Client: The target is a nucleotidyltransferase domain-containing protein from Sphingomonadaceae.

Its sequence: MTESVAVYGFGSFFNGKARPHDIDLLLVHRSTDSESCKFAIDCKAQIKSELPAADVVMLSQAEAESLDFLERAKAIKLDNVSAATMEADVRELANRLLRR

The starting nanobody: QVQLVESGGGVVQPGRSLRLSCAASGSDYSIEIMGWYRQAPGKQRELVASITSKDGTTNYADSVKGRFTISRDNSKNTMYLQMNSLKPEDTAVYYCYAKAWRYDDDPGGSLKEYWGQGTQVTVSS

Folding the sequences together gives this model.
Amino acid sequence: MTESVAVYGFGSFFNGKARPHDIDLLLVHRSTDSESCKFAIDCKAQIKSELPAADVVMLSQAEAESLDFLERAKAIKLDNVSAATMEADVRELANRLLRR
Amino acid sequence: QVQLVESGGGVVQPGRSLRLSCAASGSDYSIEIMGWYRQAPGKQRELVASITSKDGTTNYADSVKGRFTISRDNSKNTMYLQMNSLKPEDTAVYYCYAKAWRYDDDPGGSLKEYWGQGTQVTVSS
Repeated sequence: MTESVAVYGFGSFFNGKARPHDIDLLLVHRSTDSESCKFAIDCKAQIKSELPAADVVMLSQAEAESLDFLERAKAIKLDNVSAATMEADVRELANRLLRR
Repeated sequence: QVQLVESGGGVVQPGRSLRLSCAASGSDYSIEIMGWYRQAPGKQRELVASITSKDGTTNYADSVKGRFTISRDNSKNTMYLQMNSLKPEDTAVYYCYAKAWRYDDDPGGSLKEYWGQGTQVTVSS
């Protein structure tokens, strides 16, 4: 099984009118299992290296559902990042966000 | 902002128990999730347990299920981790964390992660 995370944007960078200092990103990962958490942590680190201004929060799928986070935050789906192509996926995402 | 202070770590023999506490302080925040990660020397941090504030839903790493219990006292903004039947493999620095809404100029607020400084748990035979 190849691990993957769904990446969402939220907060003022994506929904606000102010000029924010941070890019708020949410990683939704499969579960609280060791493999899922490890990949989410690795992905967060890769995103921080490409986007130092990013503030990355991780939630498992169950946590995101329990909090109703996606609706509460008006989160916008941005992309998925696969373990098989993590660096390329993150670079493409980072390039897209920096053009905004 | 939220500040987190862990306490309760120490050195114990295998099979004994410890109770960790994490006190949260701050204003203008709504804490949504609290939990514990741990990090053993030379290893990555791993999730130990988490608890949601909405309905008290708990999650546990497979390695601690049945031995550890997470709970939260909302009136004190304090979270507890009861660690029973401790094993040498549980030796690590235990970090309290919180995911909290911060209400600022963002529509609907923003979710931020906060971490404590860590408390050492050593299980020595």

Consultant: Every structure and effect on binding described here is computed, not measured.

Client: What does W101->E + K112->R do for the nanobody?

Consultant: It is predicted to improve binding and becomes the running best. In CDR3, W101 lies against target F69, R72 and A73; glutamate instead forms a salt bridge with R72, which binder E32 gives up. At 112, arginine loses lysine's bridge to target D22, keeps those to D24 and D55, and rests against D55. Both swaps pair opposite charges, but neither is tested alone.

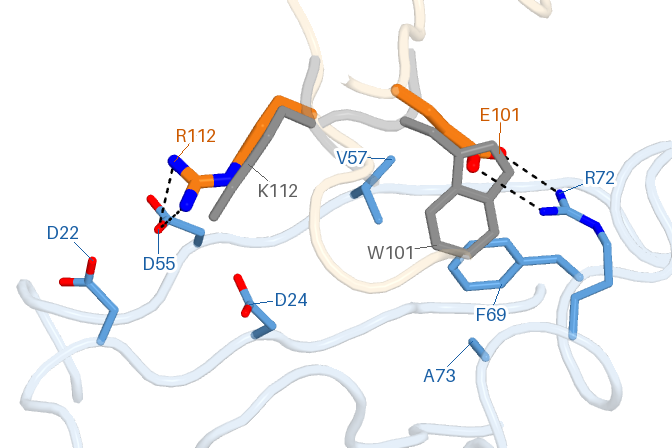
W101->E + K112->R near target R72, D24 and D55, with old side chains gray, new ones orange and target residues blue. Dashes in these pictures mark polar contacts in a single prediction; the description keeps to bonds found in a majority of the models.

Client: And E101->Q + G108->F?

Consultant: Computed binding goes down sharply, and no reliable pose emerges. Glutamine lacks the charge that pairs with target R72, and phenylalanine may not fit where glycine grazes target F69 and A73.

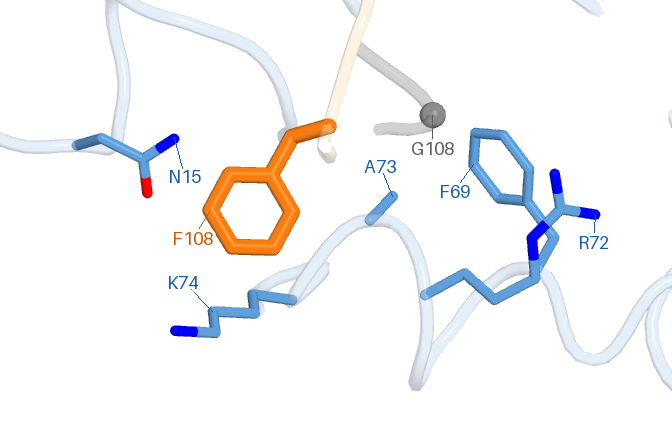
G108->F near target F69, R72 and A73.

Client: How about P107->L + G109->L + E113->Y?

Consultant: It comes out far behind in the prediction, with its placement uncertain. Binder P107 and G109 hardly touch the target, whereas E113 bridges to target K44, contacts V57 and hydrogen-bonds to the M58 backbone. Losing that glutamate is one possible cause.

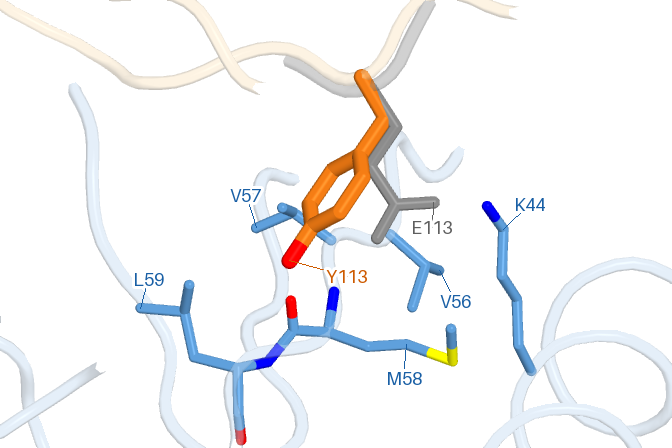
E113->Y overlaid on the earlier pose, near target K44, V57 and M58.

Client: What about I33->N + L111->Y + R112->N?

Consultant: It is far inferior by the score and has no dependable pose. The swaps remove an isoleucine against target E63, a leucine among hydrophobic target F10, V57, L59 and F69, and the charge facing target D24 and D55. Any could matter.

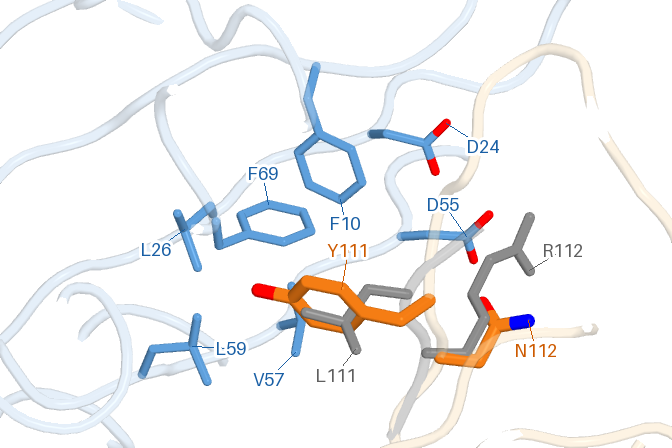
L111->Y + R112->N overlaid on the earlier pose, near target F10, F69 and D55.

Client: And K99->W + G109->W?

Consultant: This variant is predicted to bind much more weakly and cannot be placed reliably. Binder K99 bridges to target E63 and hydrogen-bonds to the M58 backbone. Tryptophan cannot supply that charge, and either new ring might crowd the interface.

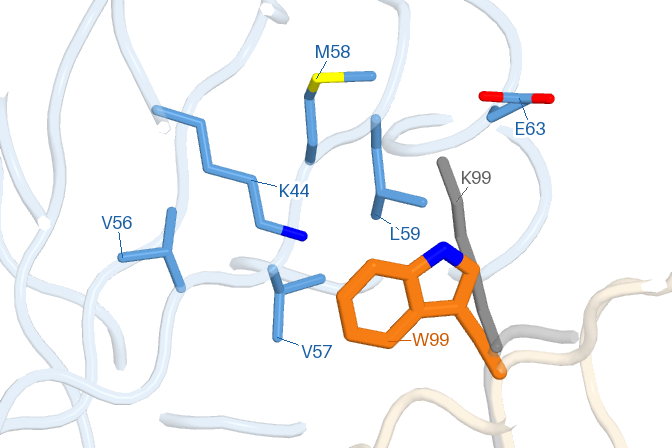
K99->W near target M58 and E63.

Client: How does S53->I + G108->N fare?

Consultant: It comes out ahead in the prediction, and both swaps are kept. Position 53 in CDR2 makes no lasting contact either way. Binder N108 settles against target G11 with a hydrogen bond between backbones, where glycine only skims the surface. That probably outweighs lost packing of binder L111 on target F10 and binder R112 on target D55.

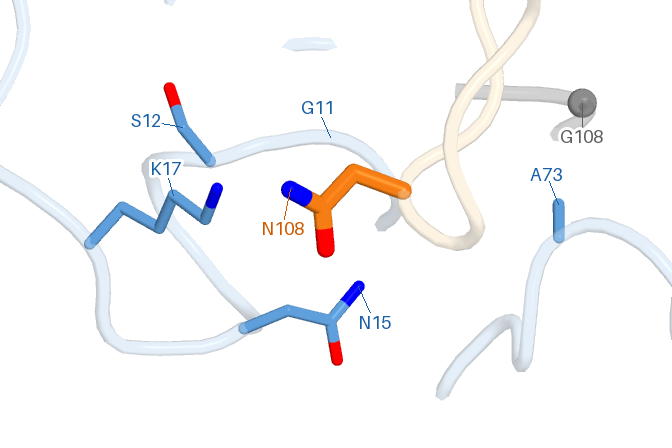
G108->N near target G11 and S12, with the old binder overlaid on the new pose.

Client: What follows from T52->I + P107->G + G109->L?

Consultant: Computed binding goes up, making this the running best. Binder I52 now reaches target E63, and binder L109 covers target F69, R72 and A73, plausibly burying more surface. Binder L111 and R112 regain their packing, while N108 trades its bond with target G11 for one with S12. Position 107 stays out of contact. The earlier trial containing G109->L may therefore have suffered from its other swaps or its different background.

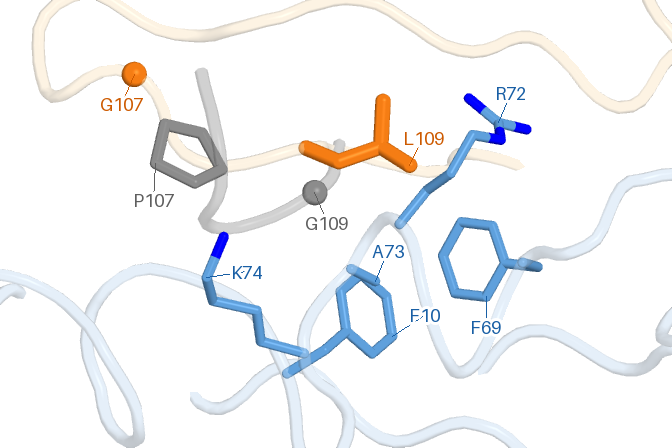
G109->L + P107->G near target F69, R72 and A73.

Client: And I33->W + N108->Q + L111->Y?

Consultant: These are predicted to impair binding greatly. Binder W33 gains a hydrogen bond to target E63, but binder Q108 loses the one to target S12, and binder K54 loses its bond to target S66. Tyrosine keeps leucine's neighbours, though its bulk and hydroxyl may suit that hydrophobic patch poorly.

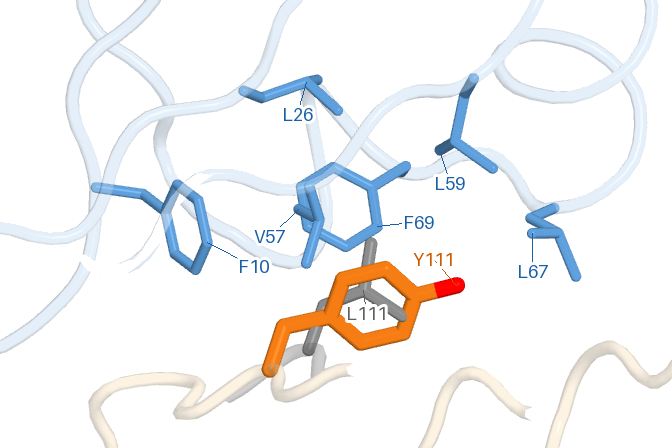
L111->Y among target F10, V57, L59 and F69.

Client: What about N108->T + R112->K?

Consultant: Computed binding is about level, so the running best stays. Threonine drops the hydrogen bond to target S12, which binder D106 picks up. Lysine bridges to target D55 but not D24, suggesting either positive side chain can serve.

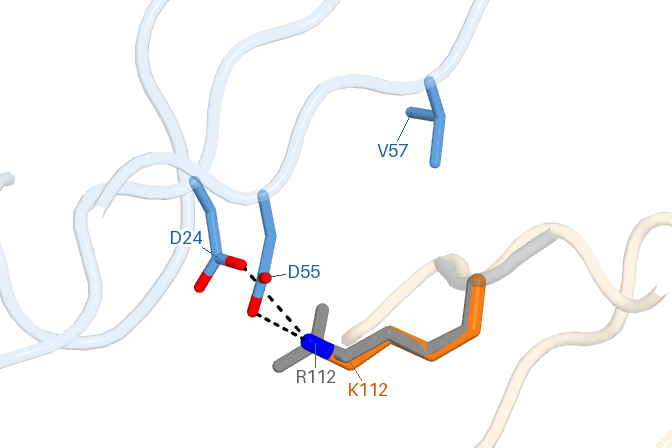
R112->K near target D24 and D55.

Client: And E32->L + N59->S?

Consultant: The prediction is essentially a tie, and neither swap is kept. Leucine leans on target L67 as glutamate does, and serine preserves the hydrogen bond to target T32. Binder K99 loses its bridge to target E63 without evident net cost.

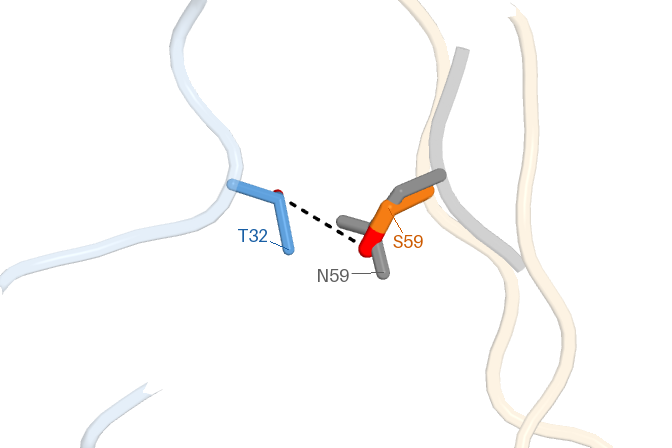
N59->S beside target T32.

Client: How does E32->Q + L111->N do?

Consultant: It falls far behind in the prediction. Glutamine still touches target L67, but asparagine loses target L59 and puts a polar amide among hydrophobic side chains, the likelier problem. Binder N59 also loses its hydrogen bond to target T32.

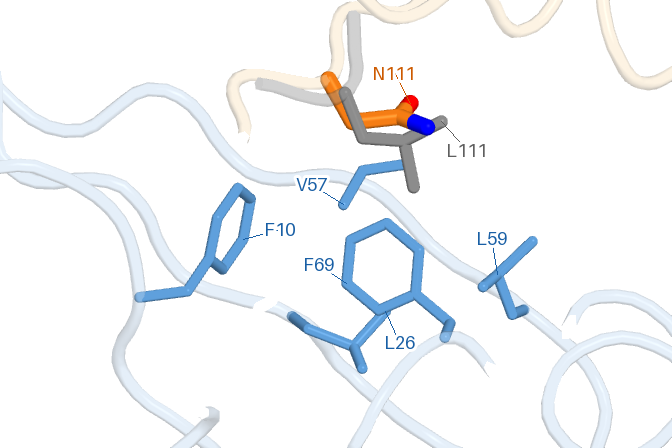
L111->N among target F10, V57, L59 and F69.

Client: What about D104->S + L111->F + R112->M?

Consultant: This trial is inferior by the score. Binder D104 is peripheral, and phenylalanine retains leucine's hydrophobic partners. Methionine forfeits the salt bridges to target D24 and D55, which may explain the decline.

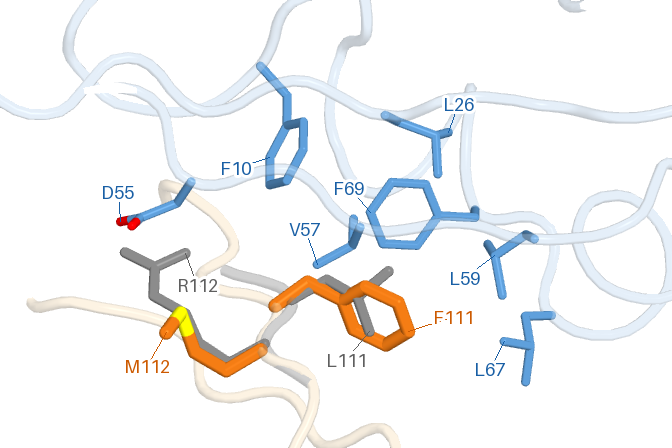
L111->F + R112->M near target F10, F69 and D55.

Client: And S50->N + N59->G + D106->A?

Consultant: Computed binding goes down steeply. Binder N50 gains a hydrogen bond to target E63, but glycine abandons target T32, and binder framework residue Y37 leaves target I41. Position 106 has no stable contact either way, so the lost hold on T32 is a reasonable suspect.

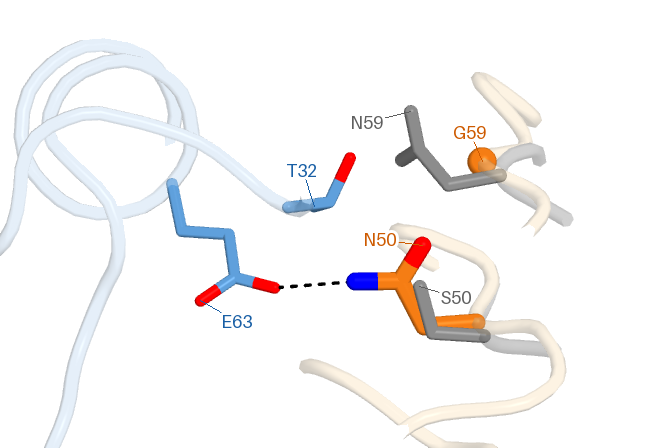
S50->N + N59->G near target E63 and T32.

Client: What does K54->I + E101->W + D104->T give?

Consultant: A design predicted to bind far more weakly. Tryptophan spreads over target L67, F69 and R72 but gives up the R72 salt bridge, while isoleucine loses the hydrogen bond to the target's S66 backbone. Binder T104 makes no persistent contact. Extra packing apparently cannot replace those polar links.

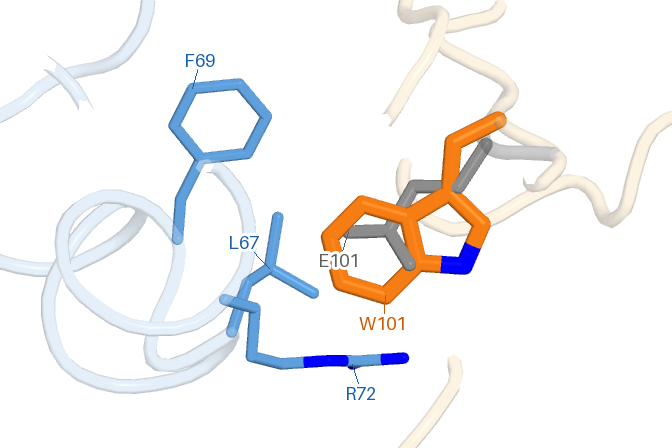
E101->W near target L67, F69 and R72.

Client: And E101->F + L109->S?

Consultant: By the score, it is greatly inferior. Phenylalanine contacts target F69 and R72 without a complementary charge. Serine bonds to the target's A73 backbone but loses leucine's contact with F69 and R72. Binder E32 resumes bridging to target R72, seemingly too little compensation.

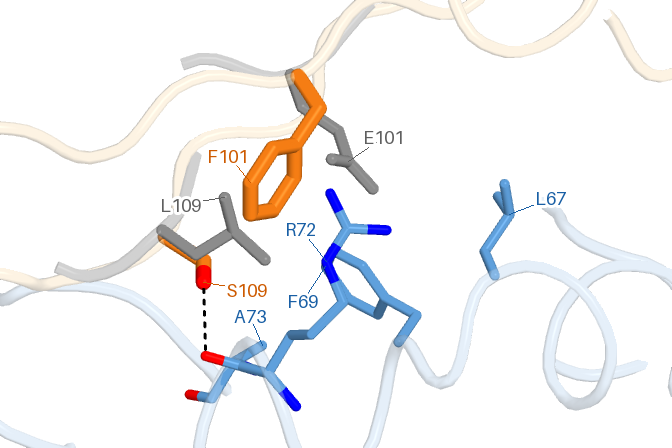
E101->F + L109->S near target F69, R72 and A73.

Client: How about N59->S + R112->Y?

Consultant: The pair is predicted to impair binding. Tyrosine loses the bridges to target D24 and D55, and serine touches target T32 without hydrogen-bonding this time. Since N59->S is tolerated in an earlier trial, the missing charge seems the main cost.

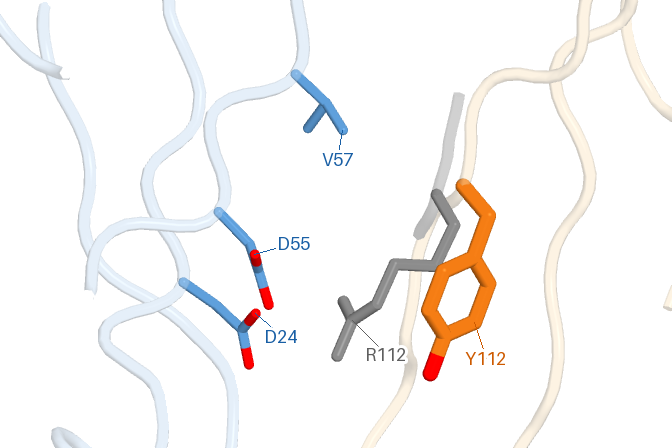
R112->Y near target D24 and D55.

Client: And N108->Y + E113->A?

Consultant: Predicted binding hardly moves, and the running best stands. Tyrosine lies along target G11, S12, N15 and G16, bonding to the N15 backbone. Alanine surrenders the links to target K44 and M58. A gain may offset a loss, or binder E113 may matter less than its contacts suggest.

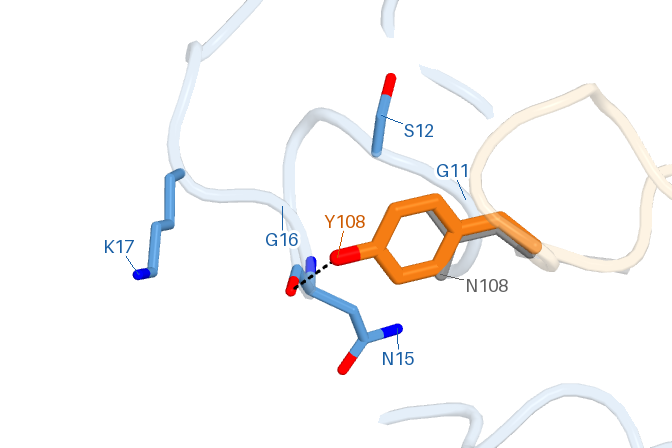
N108->Y near target G11, S12, N15 and G16.

Client: What about I52->T + N108->G + L109->G?

Consultant: It comes out behind in the prediction. Restoring these starting residues removes isoleucine's packing on target E63, the hydrogen bond to S12, and leucine's cover over F69, R72 and A73. That supports the joint value of these contacts.

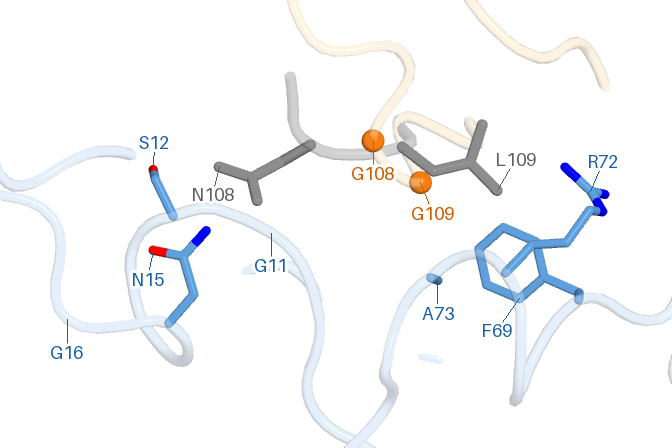
N108->G + L109->G near target S12, F69 and R72.

Client: And K54->R + L109->G?

Consultant: Computed binding goes down a long way. Glycine again strips away leucine's packing. Arginine touches target L67 but loses the S66 backbone bond and brings positive charge near target R72, so repulsion may add to the damage.

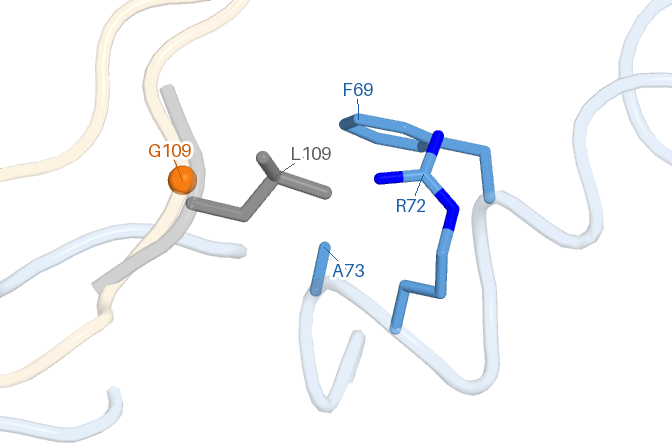
L109->G near target F69, R72 and A73.

Client: Which design is best overall?

Consultant: The one carrying T52->I + S53->I + W101->E + P107->G + G108->N + G109->L + K112->R. It is predicted to bind far more tightly than the start, with a confidently modelled interface.

Its sequence: QVQLVESGGGVVQPGRSLRLSCAASGSDYSIEIMGWYRQAPGKQRELVASIIIKDGTTNYADSVKGRFTISRDNSKNTMYLQMNSLKPEDTAVYYCYAKAERYDDDGNLSLREYWGQGTQVTVSS

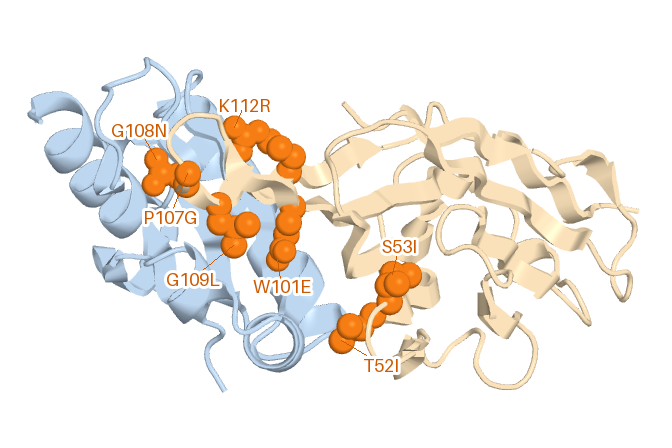
The final complex, with target pale blue, binder pale orange and changed side chains as orange spheres.

Client: What does this target want from a binder?

Consultant: The predictions favor a CDR3 with a hydrophobic centre flanked by matching charges, though grouped swaps make individual roles inferences. Leucines at binder 109 and 111 cover the target patch of F10, V57, L59, F69 and A73. Around them, the preference is for glutamate at 101 facing target R72, and arginine or lysine at 112 facing target D55. Binder K99 and E113 hold the target's M58 backbone and pair with its E63 and K44, although alanine at 113 is tolerated alongside tyrosine at 108.

Further support comes from binder N108 bonding to target S12 and, in CDR2, isoleucine at 52 against target E63, lysine at 54 bonding to target S66, and asparagine or serine at 59 beside target T32. The predictions disfavor designs with polar or aromatic replacements at 111, uncharged residues at 101 or 112, tiny side chains at 109, glycine at 59, or added positive charge near target R72.